Mutating a minibinder against a Turicibacter conserved domain protein

The target is a conserved domain protein from Turicibacter.

Target sequence: MKNTERMINDFYLSIGVDKLACLNMFYISDALNFNLHFDNQHSKIYLNHAMQLFILDNRLDKQTQREDFFHLLAQYLIYDTTSTHLHHVEAFKTKVDHLTLLLAIPQHLLAVADLSSDTLVDDLSKNFNVTPKFALKRIKQIMTKGFDHCERFCL

Starting binder sequence: MRRVLGVERLSPDELLIMWFDPRTGRTYFAVVSTDGTILRRGRADDLDNPDHVVDEVDDDILIVLP

Here is the predicted structure of the unmutated complex.
Amino acid sequence: MKNTERMINDFYLSIGVDKLACLNMFYISDALNFNLHFDNQHSKIYLNHAMQLFILDNRLDKQTQREDFFHLLAQYLIYDTTSTHLHHVEAFKTKVDHLTLLLAIPQHLLAVADLSSDTLVDDLSKNFNVTPKFALKRIKQIMTKGFDHCERFCL
Amino acid sequence: MRRVLGVERLSPDELLIMWFDPRTGRTYFAVVSTDGTILRRGRADDLDNPDHVVDEVDDDILIVLP
């Protein structure tokens, strides 16, 4: 997990996502040369060697639509870095869900929020433009990593 | 360089996707349904010749769902 967070930090910095303003679907799509299209259908990617088209569900609120983007990005990155199978549905889903949280609320941008705040769920939801339920999942992920230092996260 | 040249709605359930492939120097198309099914595909040049559907030089299109 610590290696995965370092990989995401390195990935984001390599495409210029070094601040919250750059953590957005349009900037990331432009940096990766993805085409981004909004339509009234379930979100998906069409891809081959020549083209990568993200379709995002225009019926969703902005926070859920953004979560779909990072979920699809997580799947794309796993596919790109893994030449072997992750065919077991539960193991693959868990890995994708884990990576989605890291991509949407990355470690190197957490300094925008006070992690000791009584309103941390709402603070992350607002700063990273995700649903409070999604932010809570990320907070739980942070709390289970085990830090040796005295920082505590109270929810 | 972005390679998708256009995405156009053909019907309530169908989109036309067109893209350029620099390996072949050709423009391709796919007609896809909203459930992700690829209904038709080929080279854009063949849109003027409905009797001539040749797609054996196209790469397959992968579909990824959330």
């Amino acid at each position: 997990m610590k290696n995965t967070e370092r990989m995401i930090n390195d990935f984001y910095l390599s495409i210029g996502v070094d601040k919250l303003a750059c953590l957005n679907m349009f900037y990331i799509s432009d940096a990766l040369n993805f085409n981004l299209h909004f339509d009234n259908q379930h979100s998906k990617i069409y891809l081959n060697h020549a083209m990568q088209l993200f379709i995002l569900d225009n019926r969703l609120d902005k926070q859920t639509q953004r979560e779909d983007f990072f979920h699809l990005l997580a799947q794309y990155l796993i596919y790109d870095t893994t030449s072997t199978h992750l065919h077991h549905v539960e193991a693959f889903k868990t890995k994708v869900d884990h990576l989605t949280l890291l991509l949407a609320i990355p470690q190197h941008l957490l300094a925008v929020a006070d992690l000791s705040s009584d309103t941390l769920v709402d603070d992350l939801s607002k700063n990273f433009n995700v649903t409070p339920k999604f932010a809570l999942k990320r907070i739980k992920q942070i709390m289970t990593k085990g830090f040796d230092h005295c920082e505590r996260f109270c929810l | 360089m972005r390679r998708v040249l256009g995405v156009e709605r053909l019907s309530p359930d169908e989109l036309l996707i067109m893209w350029f492939d620099p390996r072949t120097g050709r423009t391709y198309f796919a007609v896809v349904s909203t459930d992700g099914t690829i209904l038709r595909r080929g080279r854009a040049d063949d849109l003027d010749n409905p009797d001539h559907v040749v797609d054996e030089v196209d790469d397959d299109i992968l579909i990824v769902l959330p």

All structures and binding effects here are computed predictions, not measurements.

The binder bearing L15H and V64E is predicted to fall far below the starting design, our first baseline. Binder L15 only grazes target D39, Q41 and I55, while V64, in the last strand, pairs its backbone with target I45 and packs against I45 and Q75. The variant cannot be placed reliably on the target. Burying a charge beside I45 could be costly, but either mutation may be responsible.

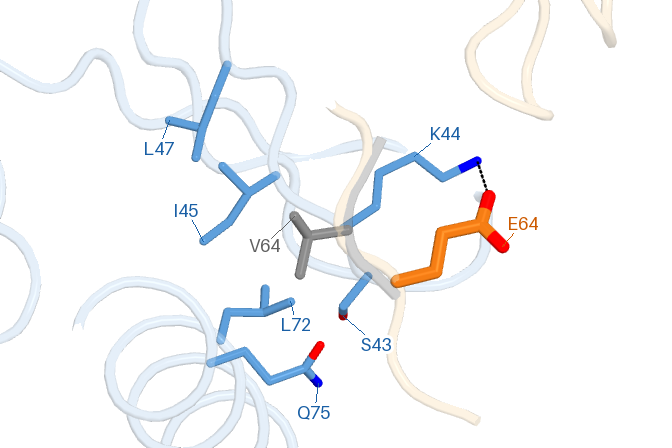
V64E near target I45, L47 and Q75, with the old side chain gray, the new one orange and target residues blue. The close-ups each come from a single predicted structure, whose polar contacts are dashed; the description keeps to bonds found in a majority of the models.

Carrying R23N, the binder is predicted to bind about as well as the baseline, which stays in place. This loop arginine hydrogen-bonds to target H49 and packs against it. Asparagine keeps only the hydrogen bond, so the long, charged side chain seems dispensable.

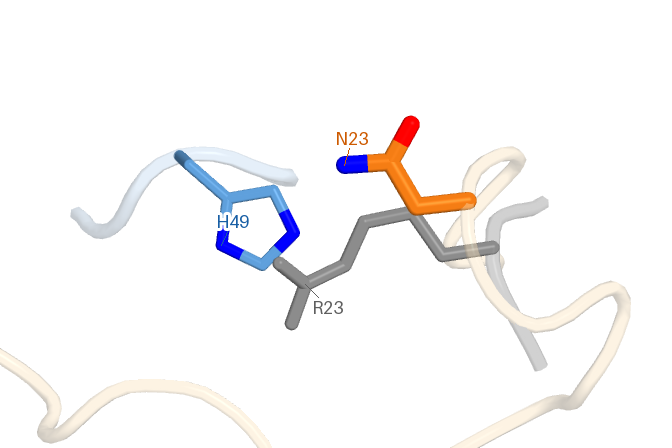
R23N beside target H49.

Our calculations indicate that G36V strongly disfavors complex formation. The loop glycine lies at the fringe of target K44 and Y46. Valine adds packing against K44, but binder T34 loses its backbone hydrogen bond to that residue. The loop may need a shape that glycine adopts more easily than a branched residue.

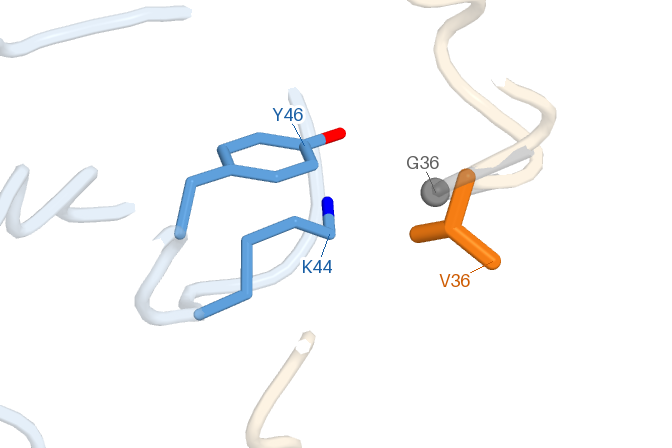
G36V beside target K44 and Y46.

The variant with L15I is predicted to underperform the baseline. Both side chains, in the binder's second strand, merely brush target D39, Q41 and I55, so the contacts do not explain the loss.

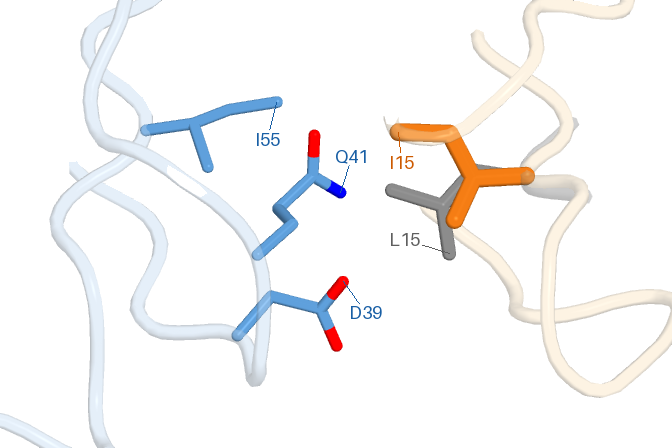
L15I near target D39, Q41 and I55.

With R23V and T34W, the binder is greatly impaired in predicted binding. Valine cannot keep the hydrogen bond to target H49. Tryptophan gives up the threonine's packing on target Q41 and backbone hydrogen bond to K44, and hardly reaches either residue. New packing by binder R2 and I63 does not compensate. Both loops lose contacts, and their shares of the damage cannot be separated.

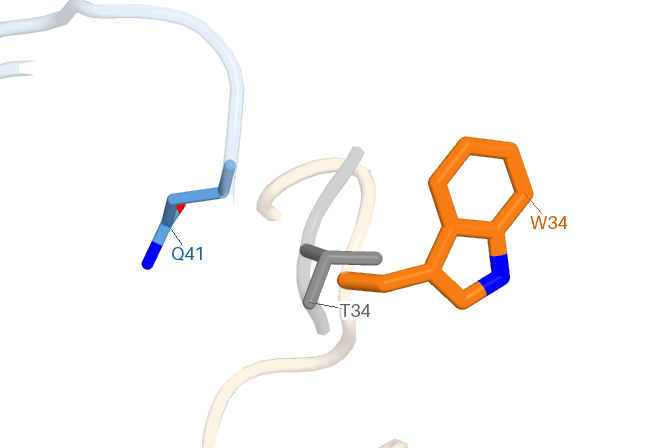
T34W near target Q41.

The calculations suggest that V32M with I63F disfavors binding. Methionine rests on target Y46 as valine does. Phenylalanine leaves Y46 to pack on target L47 and pair with its backbone, while binder L65 pairs with target I45, suggesting that the last strand slides along the target. Meanwhile, binder T34 loses its packing on target Q41 and D59 lets go of H49, which may outweigh the gains.

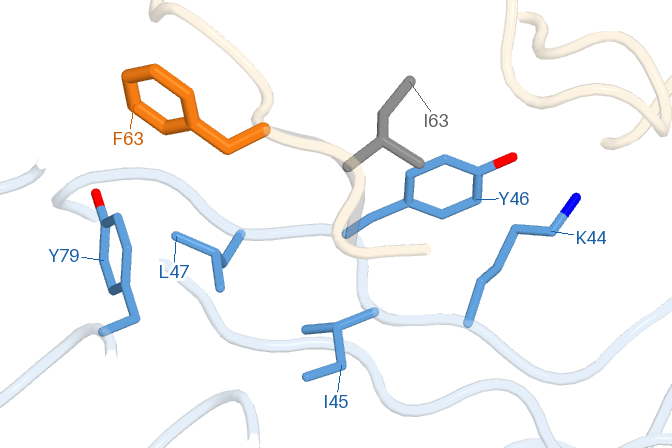
I63F near target I45, Y46, L47 and Y79.

The binder bearing R2Q is expected to perform like the baseline. In the N-terminal loop, arginine forms a salt bridge with target D30, hydrogen-bonds to the F34 backbone and packs on N35. Glutamine instead hydrogen-bonds to N35 while still packing there, and binder V4 loses contact with target M51. The salt bridge appears replaceable by a neutral polar contact.

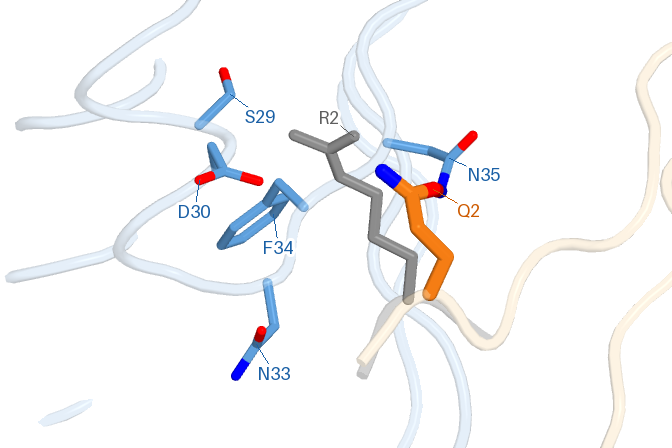
R2Q near target D30, F34 and N35.

Carrying D21E, the binder is essentially unchanged in modelled binding. The second-strand aspartate hydrogen-bonds to target H49 and packs on H49 and A50. The longer glutamate keeps only A50, but binder D59 gains a hydrogen bond to the H49 backbone and R2 packs more widely, perhaps balancing the loss.

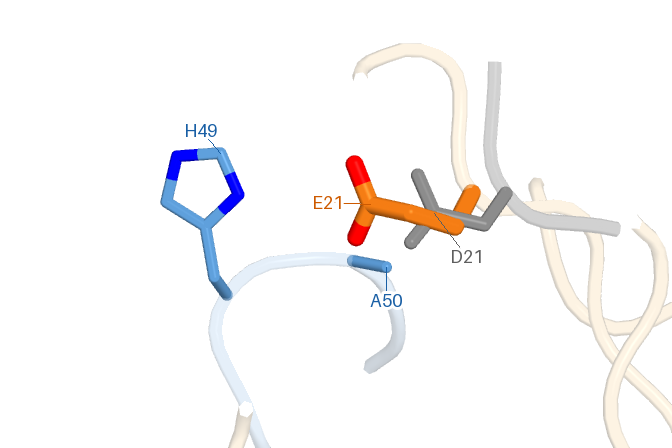
D21E beside target H49 and A50.

Our calculations indicate that W19E with I61V strongly disfavors the complex. In the baseline, binder W19 and I61 both cover target M51, and I61 also touches Y46. The variant has no dependable docked structure. Introducing a charge and trimming a nonpolar side chain plausibly spoils this hydrophobic patch, though neither change is tested alone.

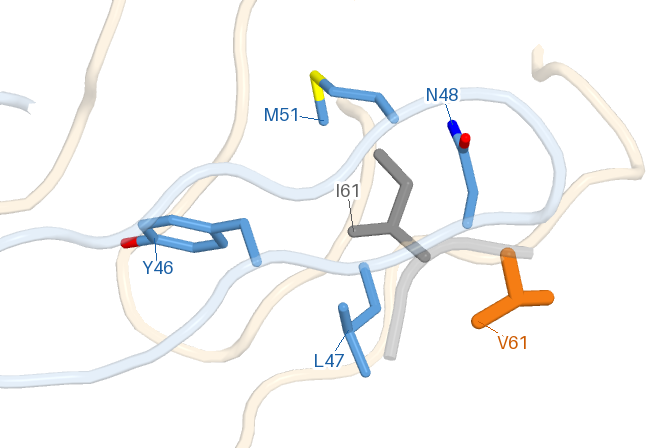
I61V near target Y46, N48 and M51.

The variant with L62F is predicted to match the baseline. Phenylalanine retains the backbone pairing and packing with target L47 but loses leucine's contact with Y79. The pairing does not directly involve the side chain, which may explain the tolerance.

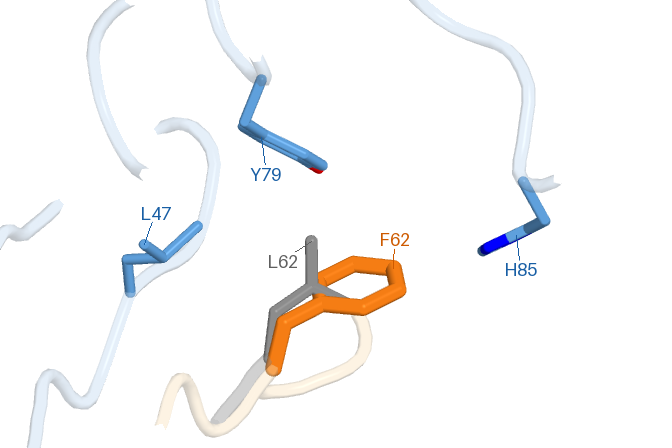
L62F near target L47, Y79 and H85.

With V64I and P66F, predicted binding is again about the same. Isoleucine keeps valine's contacts and also reaches target L47 and Y76. At the C-terminus, phenylalanine still touches target S43 and H71, trades L72 for D68, and pairs its backbone with S43. Binder V4 loses its packing on target M51. Extra contacts do not necessarily improve a design, and the baseline stands.

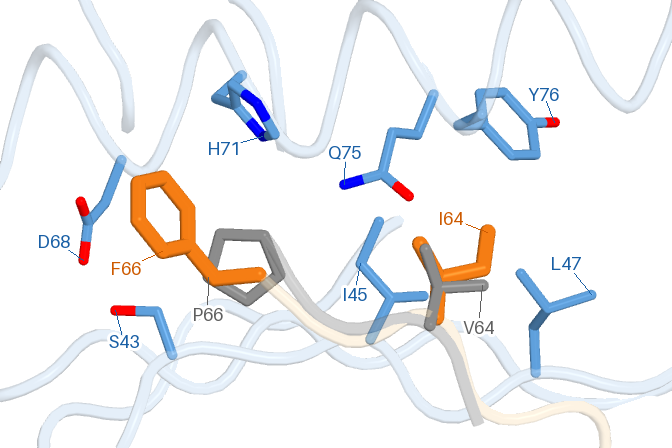
V64I and P66F near target S43, I45, L47, D68, H71 and Y76.

The calculations indicate that R3N with D21N favors complex formation, and this variant becomes the baseline. Binder R3 hydrogen-bonds to the backbones of target H49 and A50, whereas N3 keeps only the bond to A50. N21 packs on A50 without the aspartate's contacts to H49. Binder R23 and D59 also loosen their hold on H49, while D58 and D59 gain hydrogen bonds to target N48. Neutral amides may suit this loop better than the charged pair, but neither mutation can be credited alone.

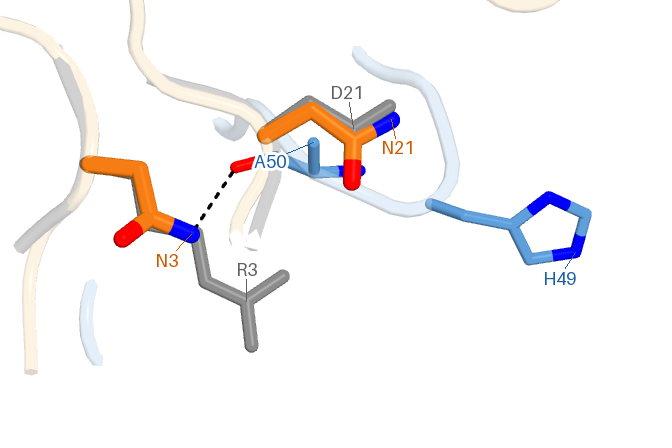
R3N and D21N beside target H49 and A50.

The binder bearing I61L is predicted to perform like this new baseline. Leucine exchanges contact with target Y46 for N48 and still covers M51, so either nonpolar shape seems adequate in this loop.

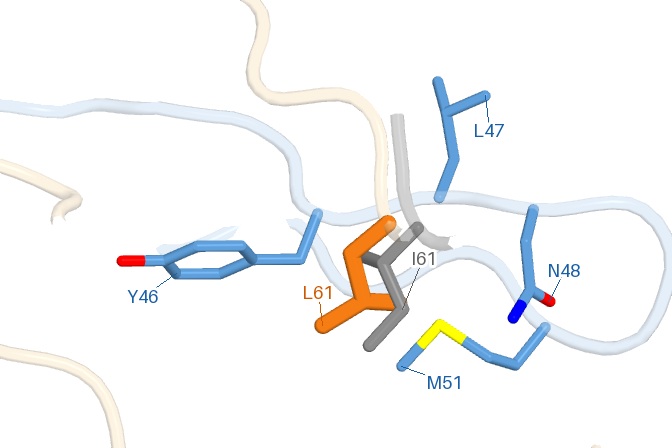
I61L near target Y46, N48 and M51.

Carrying F20L and D35S, the binder shows little change in computed binding. Before and after, position 20 only skims target A50 and position 35 only skims K44. Binder S33 gains a backbone hydrogen bond to target Y46 without evident benefit, and neither mutation is kept.

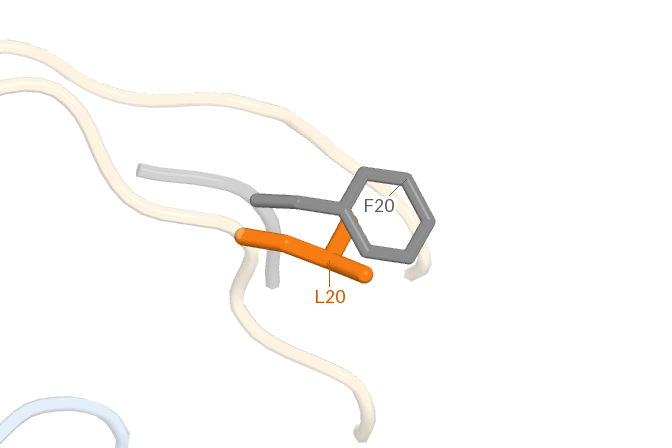
F20L, with no target residue close enough to be drawn.

Our calculations indicate that P66G favors binding, so it joins R3N and D21N in the baseline. The terminal proline packs on target S43 and L72, while glycine makes a backbone hydrogen bond to Q75. The preceding strand shifts: binder I63 now pairs with target L47, L65 pairs with I45, and L62 settles on Y46 and M51. Binder D58 and D59 lose their bonds to N48, and I61 leaves Y46. A small, flexible terminus may let the strand seat better, although the similar shift with V32M and I63F suggests that sliding alone is not enough.

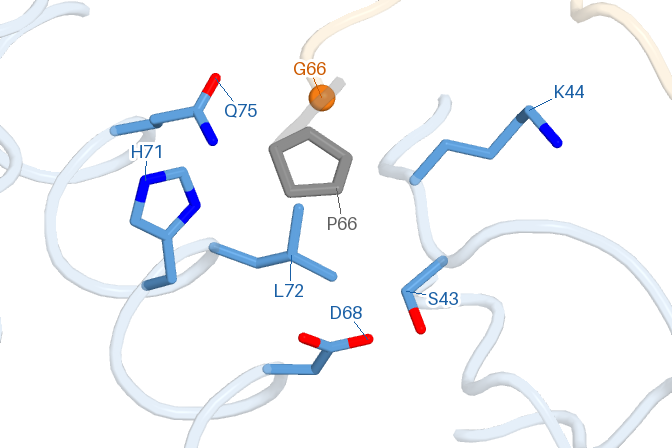
P66G near target S43, L72 and Q75.

The variant with R2K and I63T is expected to perform on a par with the updated baseline. Lysine preserves the salt bridge to target D30 and the packing on N33, F34 and N35, but not the hydrogen bond to the F34 backbone. Threonine, branched like isoleucine, keeps the pairing with target L47 and packing on L47 and Y79. These close imitations are not carried forward.

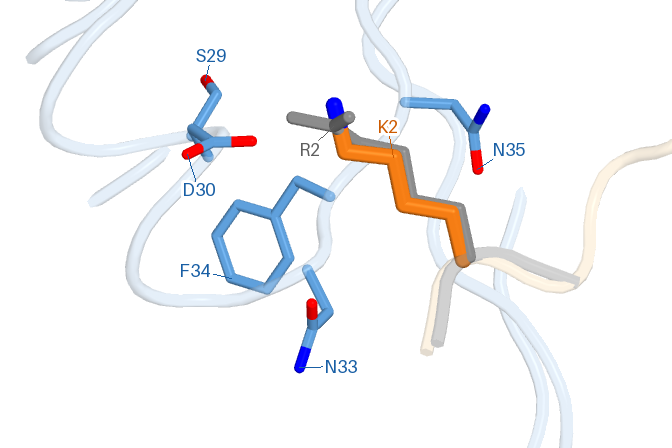
R2K near target D30, N33, F34 and N35.

With V7Y, the binder is impaired in predicted binding. The first-strand valine packs on target H37 and L53. Tyrosine keeps both, reaches I55 and hydrogen-bonds to D39 and Q41, so the contacts alone do not account for the decline. The ring may crowd the site, or its hydrogen bonds may not repay the cost of displacing water.

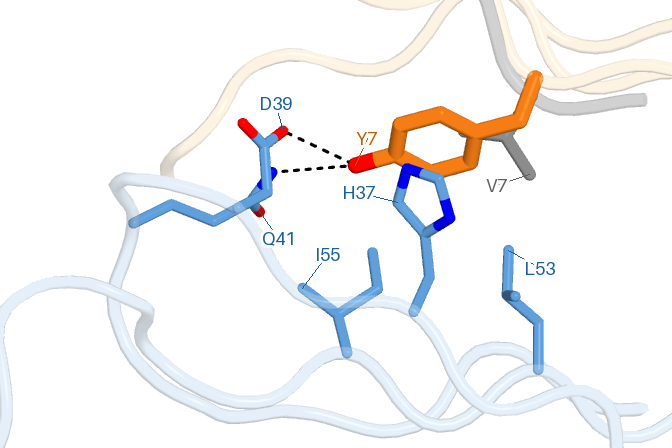
V7Y near target H37, D39, Q41, L53 and I55.

The calculations indicate that F20Y is neutral toward complex formation, and the baseline stays. Like phenylalanine and leucine, tyrosine has only marginal contact with target A50, consistent with a position that contributes little to the interface.

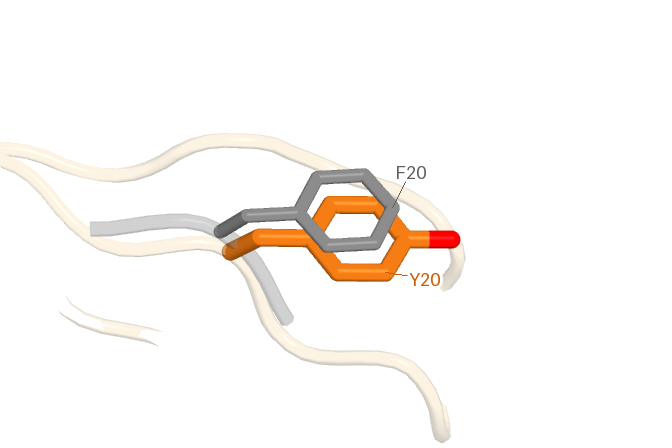
F20Y, with no target residue close enough to be drawn.

The best design overall carries R3N, D21N and P66G. It is predicted to bind far better than the starting design, and its interface is modelled with confidence.

Final binder sequence: MRNVLGVERLSPDELLIMWFNPRTGRTYFAVVSTDGTILRRGRADDLDNPDHVVDEVDDDILIVLG

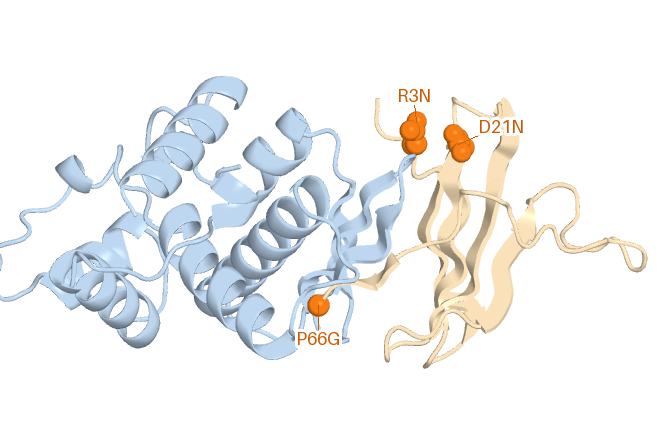
The final complex, with the target pale blue, the binder pale orange and side chains that differ from the start as orange spheres.

The predictions favor a binder that pairs a strand with the target's backbone at I45 and L47, here through binder L65 and I63, and ends in a glycine that reaches target Q75. They also favor nonpolar cover for target Y46, M51 and L53, supplied by binder V4, V7, I17, W19, V32, L62 and V64. Polar contacts complete the interface: binder R9 meets target D39, and position 2 accepts arginine, lysine or glutamine near D30 and N35. Beside target A50, asparagines at binder positions 3 and 21 are preferred as a pair.

The models argue for keeping binder V7, L15 and G36 as they are. They also caution against acidic residues at binder positions 19 and 64, and against bulk at T34, though these were tested only alongside other mutations. Added contacts alone are a poor guide to predicted binding on this target, which appears to reward a well-seated strand and undisturbed neighboring loops.